# Reshaping a minibinder along the edge of a lactonase strand

A tryptophan stands out from a β-strand near the N-terminus of the target, a probable 6-phosphogluconolactonase from a flowering plant. Glutamates and phenylalanines follow it along the strand, and a 75-residue minibinder lies alongside.

Target sequence: MEKKRWESEGEVRFFESSEELSTGLADYVHHVSESALSERSSFSLALSGGDIPERLGKLARLPYLRTVEWSKWHLFWAEENVVPKRHPDSFYMQAKHHFISKVPIQPAHVVPACHETPGEAAADRYEFSIRQQVKDRTVPASPSSDCPRFDLVLLSLGPRSQVSSLHTDHPVLLEGSQWVAPVSVPGEQRERLTFTLPVINAAANVAIVASGSDVASAFREAMVDQSPMASSPARMIRPADGKLVWFVDAGAASLFSCGGTTASASGESDLMRSACM

Starting binder: MRRSYEARFAFIIDDKEVRVRARLDVLRDDDGRVRPSATVSLEALPGDTDIIFSAEASAGSGRFSFTLKFYRLRD

Predicted structure:
């Protein structure tokens, strides 16, 4: 008779504001880094674009600036625009401006995506760089696959239900062997590189940030009723041997609280404000 | 003096409906300091024994958050 056990499937942390979310996220990233470094000599962190680098700016403040073991942090990107490295739309450049330049991470431990070649070649070169990090044991291999097992992958949920550069119904969602793939987004003149689902789902920790009312429909689709389960890329984020944590503010959760929530500043009794669609 | 805030959420996680009630009580003591106290409770749970949910609240430094955790029974 095989022994059954309760296993964590996920966690959703709710915050009243984007500012409180950023504070909670910074504390979480610090905690994950300490846990990883208690077992190994490196902490590997994969970043997304959008507001992720700005939110990490809180780590450049005390007490984190002086307590984090920055020399053991290794940075990667879960997505990147195929543009020159110094282009204003480069996610590497955005992370440098908002985070990397403010903390003593060793430059040799920053592993940017390839910026100088067409998308397929850029994906191949970035994947090769990641393979060297696995060979050097900076990033361990997943116990259930050959994929790199990043300690933490930080993702943002987009208004069209995208995470990283994985979009609803895009063929890249079926990619099972490549770690990095080029994608074209309709209405954009350039390609992006993205981690594939096998890589994201091989991570030890995945955190998805959903902030603001413009992602409320996407968050509802990812978590709740009425939508087909297969249509949201965020629903496909299921770490095989890892933990998933959602960081959600009131704006992103505004479609969950129907009919029973109000908030006021009056004296005797108040109800939290919510929106119902 | 005491103020109470309440929010209700309804989620469907893996085809199971979970309803959460989060309550924040803010107490003003005699010297005018404000001390938040928070609770979270599950109002509706699926009857399925393969998934359980827990909810907890955190309040500190003038901030309030709550966490919903879910677990699956595995072989």
């Amino acid at each position: 008779m095989e022994k059954k056990r309760w296993e964590s499937e996920g966690e959703v942390r709710f915050f009243e504001s984007s500012e409180e979310l950023s504070t909670g996220l910074a504390d979480y990233v610090h905690h994950v880094s300490e846990s990883a470094l208690s077992e190994r000599s490196s902490f590997s962190l994969a970043l997304s674009g959008g507001d992720i680098p700005e939110r990490l700016g809180k780590l450049a403040r005390l007490p984190y600036l002086r307590t984090v073991e920055w020399s053991k942090w290794h940075l990667f990107w879960a997505e990147e625009n195929v543009v020159p490295k110094r282009h204003p739309d480069s996610f590497y450049m955005q992370a440098k401006h908002h985070f990397i330049s403010k903390v003593p991470i060793q430059p040799a431990h920053v592993v940017p995506a390839c910026h100088e070649t067409p998308g397929e070649a850029a994906a191949d070169r970035y994947e090769f760089s990641i393979r060297q990090q696995v060979k050097d044991r900076t990033v361990p291999a997943s116990p259930s696959s050959d994929c790199p097992r990043f300690d933490l992958v930080l993702l943002s949920l987009g208004p069209r239900s995208q995470v990283s550069s994985l979009h609803t119904d895009h063929p890249v969602l079926l990619e099972g062997s490549q770690w990095v793939a080029p994608v074209s987004v309709p209405g954009e003149q350039r390609e992006r590189l993205t981690f594939t689902l096998p890589v994201i789902n091989a991570a030890a920790n995945v955190a998805i940030v959903a902030s603001g009312s413009d992602v409320a429909s996407a968050f509802r689709e990812a978590m709740v009723d009425q939508s087909p389960m297969a249509s949201s890329p965020a629903r496909m984020i299921r770490p095989a041997d890892g933990k998933l944590v959602w960081f959600v503010d009131a704006g992103a959760a505004s479609l969950f609280s129907c009919g029973g929530t109000t908030a006021s500043a009056s004296g005797e009794s108040d109800l939290m404000r919510s929106a119902c669609m | 003096m005491r103020r109470s805030y309440e929010a209700r959420f309804a989620f469907i996680i893996d085809d199971k409906e979970v309803r959460v009630r989060a309550r924040l009580d803010v107490l003003r003591d005699d010297d005018g300091r404000v001390r938040p106290s928070a609770t979270v409770s599950l109002e509706a749970l699926p009857g399925d024994t393969d998934i359980i949910f827990s909810a907890e609240a955190s309040a500190g430094s003038g901030r309030f958050s709550f966490t919903l955790k879910f677990y699956r029974l595995r072989d």

Nothing here was tested at the bench: all structures and all effects on binding are a model's predictions.

The binder's fifth strand pairs backbone to backbone with the target from R5 to F14, passing the tryptophan, W6. Its first strand reaches target M223, V224 and F256. Each trial edits the best binder so far, called the parent, and its edits carry forward only if they improve on it.

## Trial 1: R3E, I13L, I51E, R74K

These edits bring a large predicted loss, and the model cannot place the variant reliably. In the parent, binder R74 forms a salt bridge with target E9 and binder I13 rests against target M223, while binder R3 and I51 only graze the target. Lysine keeps the charge but lacks arginine's broad hydrogen-bonding head. That may matter, though no edit is isolated.

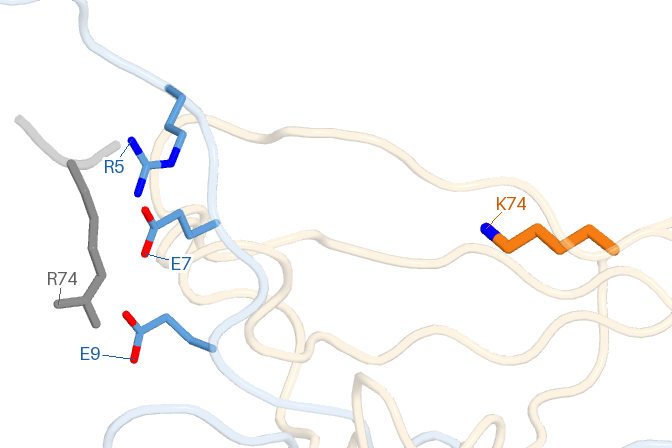
R74K beside target R5, E7 and E9, with the old side chain in gray, the new one in orange and target residues in blue. Each close-up shows one of several predicted models, with close polar atoms joined by dashes; only those that persist from model to model count as bonds in the text.

## Trial 2: L42R, F66M

The modelled interaction gets weaker, and its geometry becomes uncertain. Binder F66 lies against target F14 within the paired strands, so methionine removes a meeting of aromatic rings. Binder L42, in the third strand, has no steady target contact, and any effect of its new charge is probably indirect.

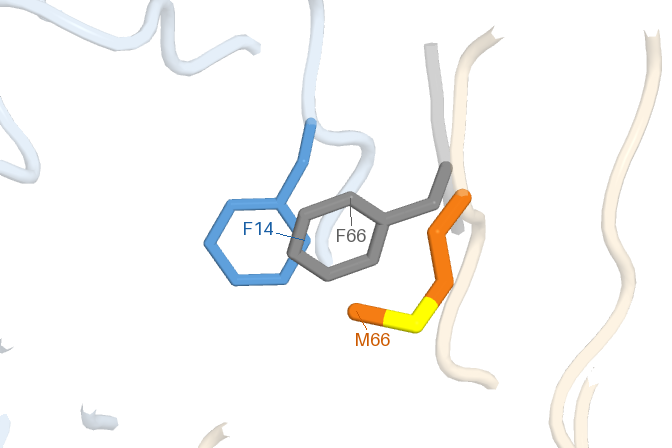
F66M next to target F14.

## Trial 3: E6D, A7L, F11Y, I12R

Together, these first-strand edits give a large predicted gain, and the variant becomes the parent.

The binder shifts. Its L7 reaches target F14, which alanine did not, and its Y11 sits against target G10 and V12, where phenylalanine met F14 and F256. The unedited binder Y5 gains contact with target F14 and a hydrogen bond to E16. More cover for the hydrophobic F14 ring is a plausible benefit.

Binder D6 remains peripheral. Binder R12 trades isoleucine's contact with target V224 for a place near the like charges of target R235 and R238, so the set may gain despite some of its members.

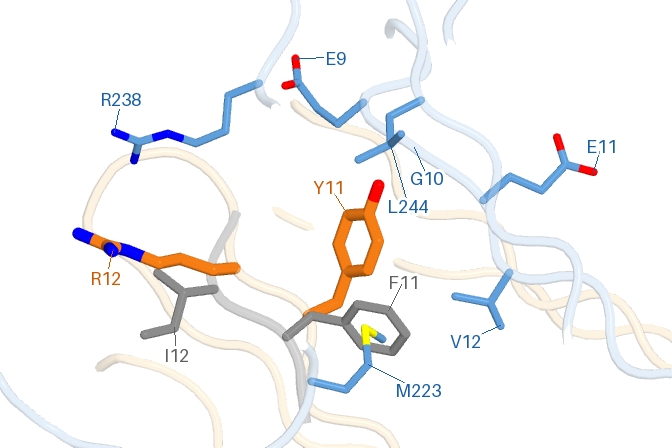
F11Y and I12R among target residues including G10, V12, M223 and R238.

## Trial 4: R28Y, D75A

The pair makes the modelled interaction much weaker. Binder R28, in the second strand, forms salt bridges with target E16 and E20, whereas tyrosine offers only a hydrogen bond to E16. D75A removes a negative charge near target E2, which should be welcome. The missing arginine is therefore the likelier cause, although the binder also moves and loses contacts elsewhere.

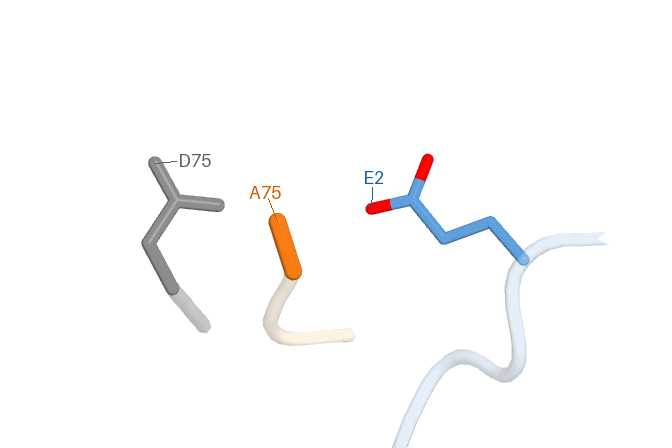
D75A near target E2.

## Trial 5: R2N, Y5H, S65E, F70K

A large predicted loss follows, with no dependable placement. The parent's Y5 touches target F14, E16 and A250, and histidine offers a smaller, more polar ring. S65E puts a charge at a position facing target F15. Binder F70 bonds through its backbone to target E9 and G10, which lysine could also do, and binder R2 is marginal. The cause remains open.

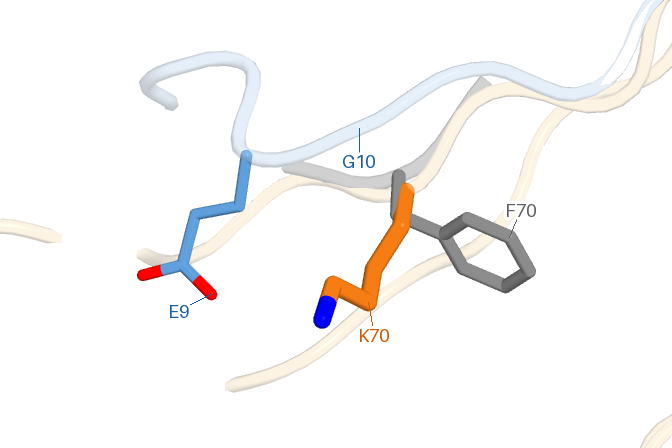
F70K alongside target E9 and G10.

## Trial 6: R2Y, D6S, D14I, L27F

With these edits the modelled interaction weakens sharply, and the binder has no clear resting place. In the parent, binder R2, D6 and L27 merely brush the target's C-terminal region, and loop residue D14 has a backbone hydrogen bond to target R238. Such sparse contacts do not explain the result.

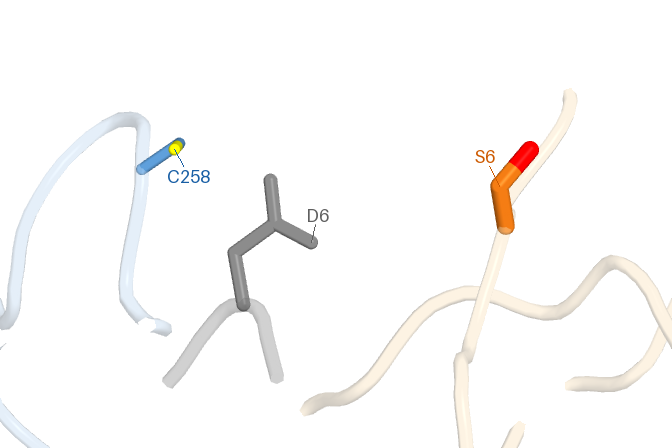
D6S near target C258.

## Trial 7: F9D, R19M, F64L, L73I

The result is a large predicted loss and an unresolved complex. F9D puts a carboxylate where a ring meets target V12 and M223, probably a costly exchange on a greasy surface. F64L removes a ring from target F14 and E16, and L73I changes the branching beside target K4, R5 and W6. Binder R19 only skims target Q226.

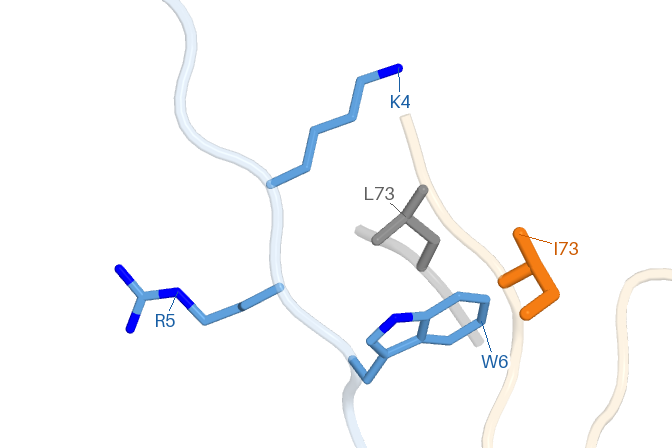
L73I beside target K4, R5 and W6.

## Trial 8: S4T, D6I

The modelled interaction becomes far weaker. Both new residues are β-branched, a shape that suits strands, and both gain backbone hydrogen bonds: binder T4 with target C258, and binder I6 with target F256. As the binder shifts, however, its Y5 leaves target E16 and its Y11 leaves target V12. The new pairing may cost more than it supplies.

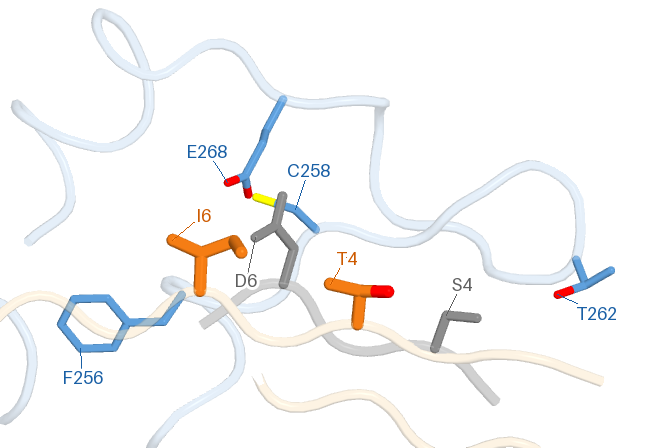
S4T and D6I with target F256, C258, T262 and E268.

## Trial 9: V26F, T39S, D50S, F64H

This set produces a large predicted loss. Binder F26 adds target F14 to valine's contact with E16, but binder H64 gives up phenylalanine's hold on both for a backbone hydrogen bond to target E20. Target E16 also loses its bonds to binder Y5 and R28, despite a new salt bridge with binder R3. Rearrangement around E16 may be responsible, since the serines change no direct contact.

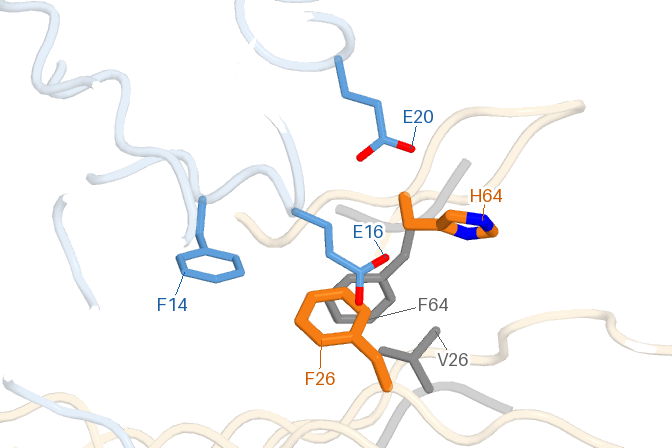
V26F and F64H around target F14, E16 and E20.

## Trial 10: A38I, V40I, F64R, D75Y

Here the modelled interaction gets weaker. Arginine might seem suited to target E16 and E20, yet binder R64 scarcely reaches them, and the ring's contact with target F14 is gone. Binder Y5 also moves from target F14 and E16 to F256. Neither isoleucine nor the terminal tyrosine makes a steady contact. Disturbed packing around target F14 is one possible explanation.

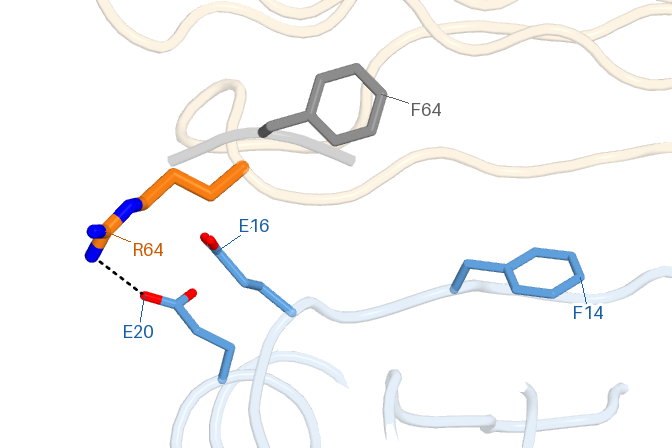
F64R near target F14, E16 and E20.

## Trial 11: Y11F, F66M

These modest chemical changes bring a large predicted loss. Binder M66 keeps both the backbone pairing and the side-chain contact with target F14. Binder F11, lacking tyrosine's hydroxyl, loses target G10 and V12 as the binder shifts. That points toward position 11, but F66M also featured in the loss in trial 2, so both may contribute.

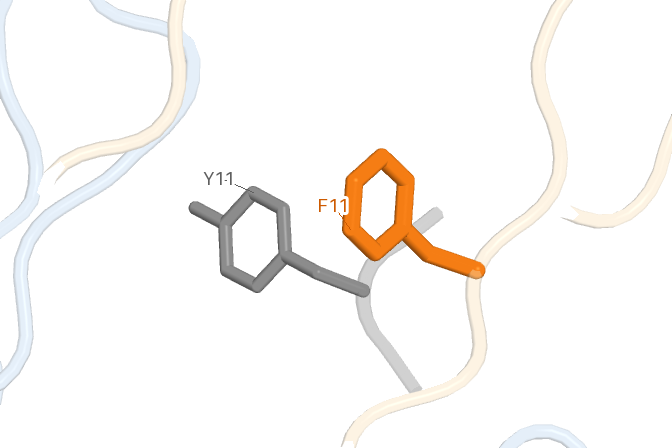
Y11F, with no target residue near enough to be drawn.

## Trial 12: L7V, R8I, F9L, R72H

The modelled interaction is much weaker, and no trustworthy arrangement emerges. L7V shortens the side chain that reaches target F14, and F9L shrinks the one against target V12 and M223. R72H replaces the salt-bridge partner of target E9 with a short, mostly neutral residue. Any of these could matter, while binder R8 has only glancing contacts to lose.

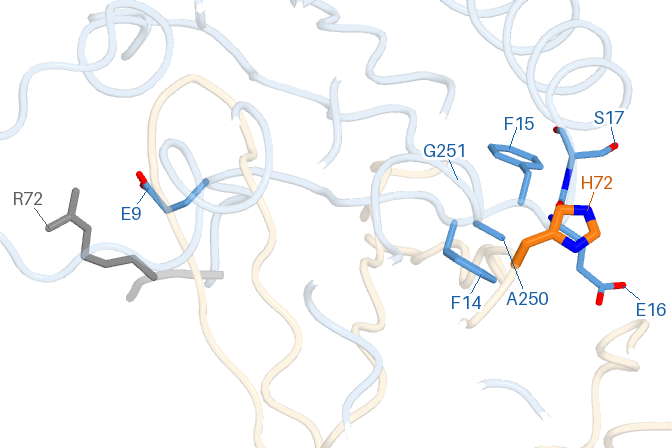
R72H with target residues including E9, F14 and E16.

## Trial 13: R8D, R63V

A large predicted gain makes this variant the new parent. In the loop before the fifth strand, binder V63 nestles against target F15, E20 and T23, where arginine met only E20. A compact nonpolar side chain appears to suit this spot between strand and helix.

Binder D8 forms a backbone hydrogen bond with target F256, and the pairing continues from binder D6 to target C258 and from binder S4 to target G260. This register differs from the one in trial 8. Binder L7 now touches target F256 as well as F14, and binder R12 lies along target M223, V224 and Q226. The pairing uses main-chain atoms, so aspartate's role may be indirect, and neither edit can take sole credit.

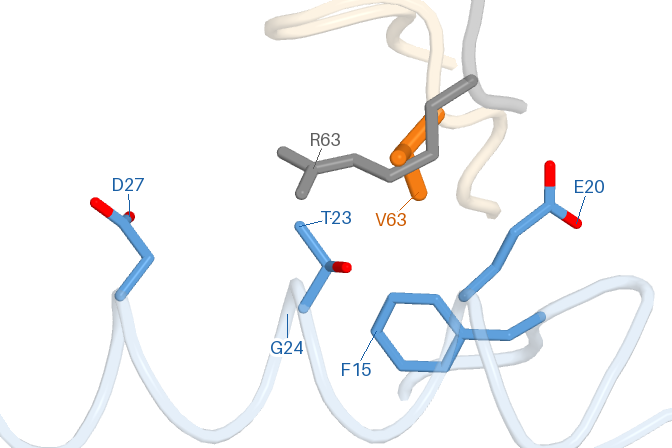
R63V among target F15, E20, T23, G24 and D27.

## Trial 14: F9L, I52R

The modelled interaction weakens. The parent's F9 sits in a hydrophobic cluster of target V12, F14, F219, M223 and F256, of which leucine retains only F219. The backbone bonds to target C258 and G260 also disappear. Binder R52 still touches target W6, as isoleucine did, so an underfilled cluster is the more likely explanation.

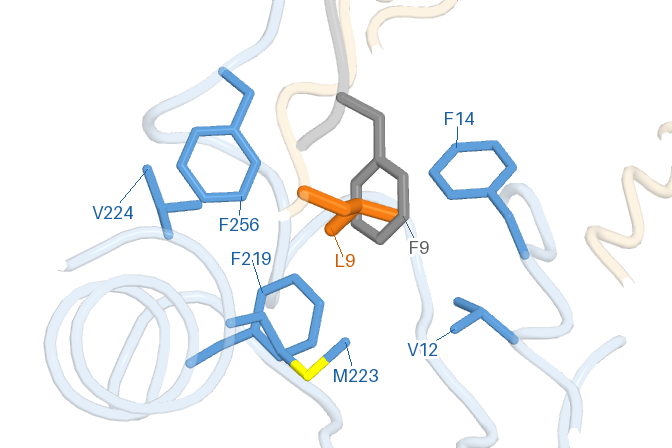
F9L amid target V12, F14, F219, M223, V224 and F256.

## Trial 15: R12N, F64R, L68H, K69Y

The outcome is a large predicted loss, with the binder's position left in doubt. The parent's R12 hydrogen-bonds to the backbone of target M223 and V224 and lies against Q226, a reach that asparagine may not match. L68H brings polarity up to target F14, K69Y removes a positive charge beside target E11, and F64R takes a ring away from target E16. Their separate effects are unknown.

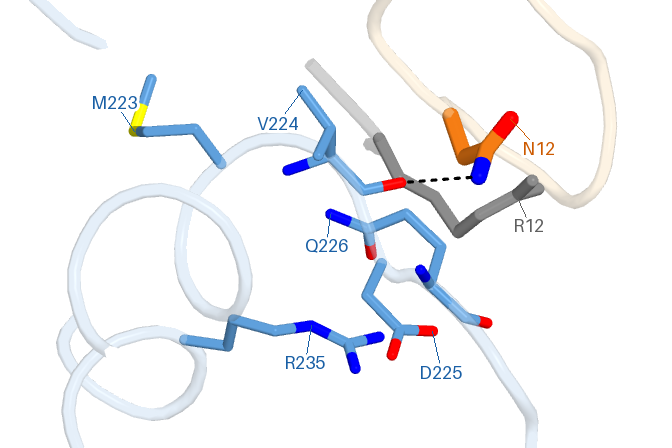
R12N beside target M223, V224, D225, Q226 and R235.

## Trial 16: D6I, S61R

The modelled interaction is essentially unchanged, so the parent stays. Binder I6 keeps aspartate's backbone bond with target C258, as a main-chain contact allows. Binder R61, in a loop that had no steady contact at this position, adds a salt bridge with target D27 and a hydrogen bond to target Y64. Solvent-exposed polar contacts may add little, or the edits may offset each other.

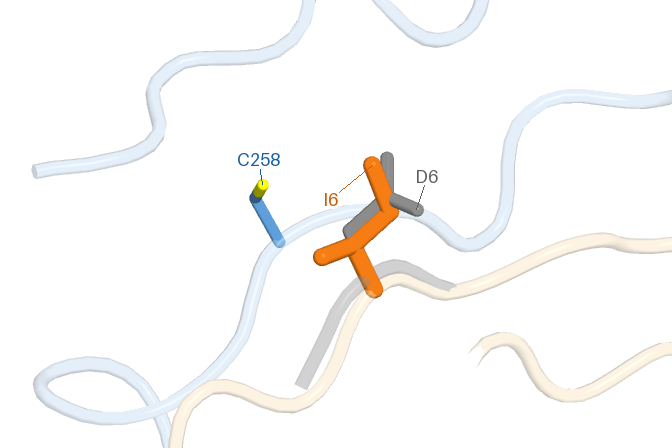
D6I next to target C258.

## Trial 17: D6E, Y11F, R28H, Y71L

These edits give a predicted loss. Binder E6 touches target S257 and L271, but the first strand's backbone bonds to target F256, C258 and G260 are gone. Binder F11 cannot make tyrosine's hydrogen bond to the backbone of target E9. Binder H28 keeps only a hydrogen bond to target E16 in place of arginine's salt bridges, while binder L71 still meets target W6. The cost may be spread across these changes.

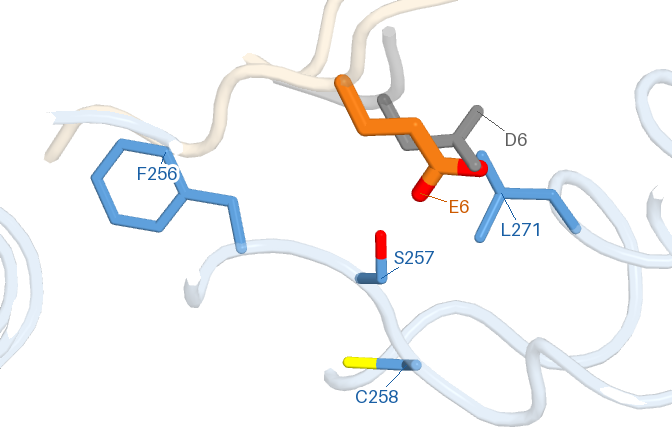
D6E near target F256, S257, C258 and L271.

## What this target wants from a binder

The best design is that of trial 13, carrying E6D, A7L, R8D, F11Y, I12R and R63V. Its predicted gain over the start is large, and its interface is modelled with confidence.

Final binder: MRRSYDLDFAYRIDDKEVRVRARLDVLRDDDGRVRPSATVSLEALPGDTDIIFSAEASAGSGVFSFTLKFYRLRD

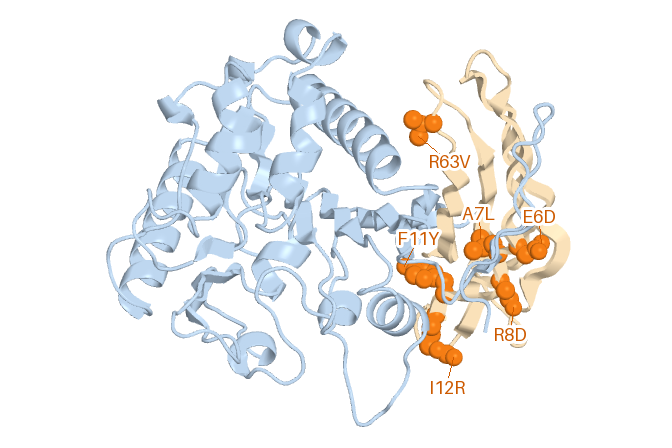
The final complex, with the target in pale blue, the binder in pale orange and the side chains that differ from the start as orange spheres.

The predictions favor a binder that pairs with two stretches of target backbone. Its fifth strand follows target R5 to F14, while its positions 4, 6 and 8 meet target G260, C258 and F256. Position 6 can accept aspartate or isoleucine in that register.

They also favor hydrophobic cover for target F14, from leucine at binder positions 7 and 68 and phenylalanine at 9 and 66, with F9 reaching the wider cluster. Binder position 63 suits a compact nonpolar residue, 64 an aromatic ring, and 52, 71 and 73 bulky side chains around target W6. Tyrosines at 5 and 11 supply hydrogen bonds. Binder R28 faces target E16 and E20, binder R72 and R74 lie along target E7 and E9, and binder R12 reaches the target backbone near V224.

The predictions argue against shrinking or charging the hydrophobic cluster, removing the hydroxyl of binder Y11 or giving up the salt bridges of binder R28. Extra contacts do not ensure a predicted gain, especially when they displace existing ones. Because every trial combined edits, these single-position preferences remain inferences.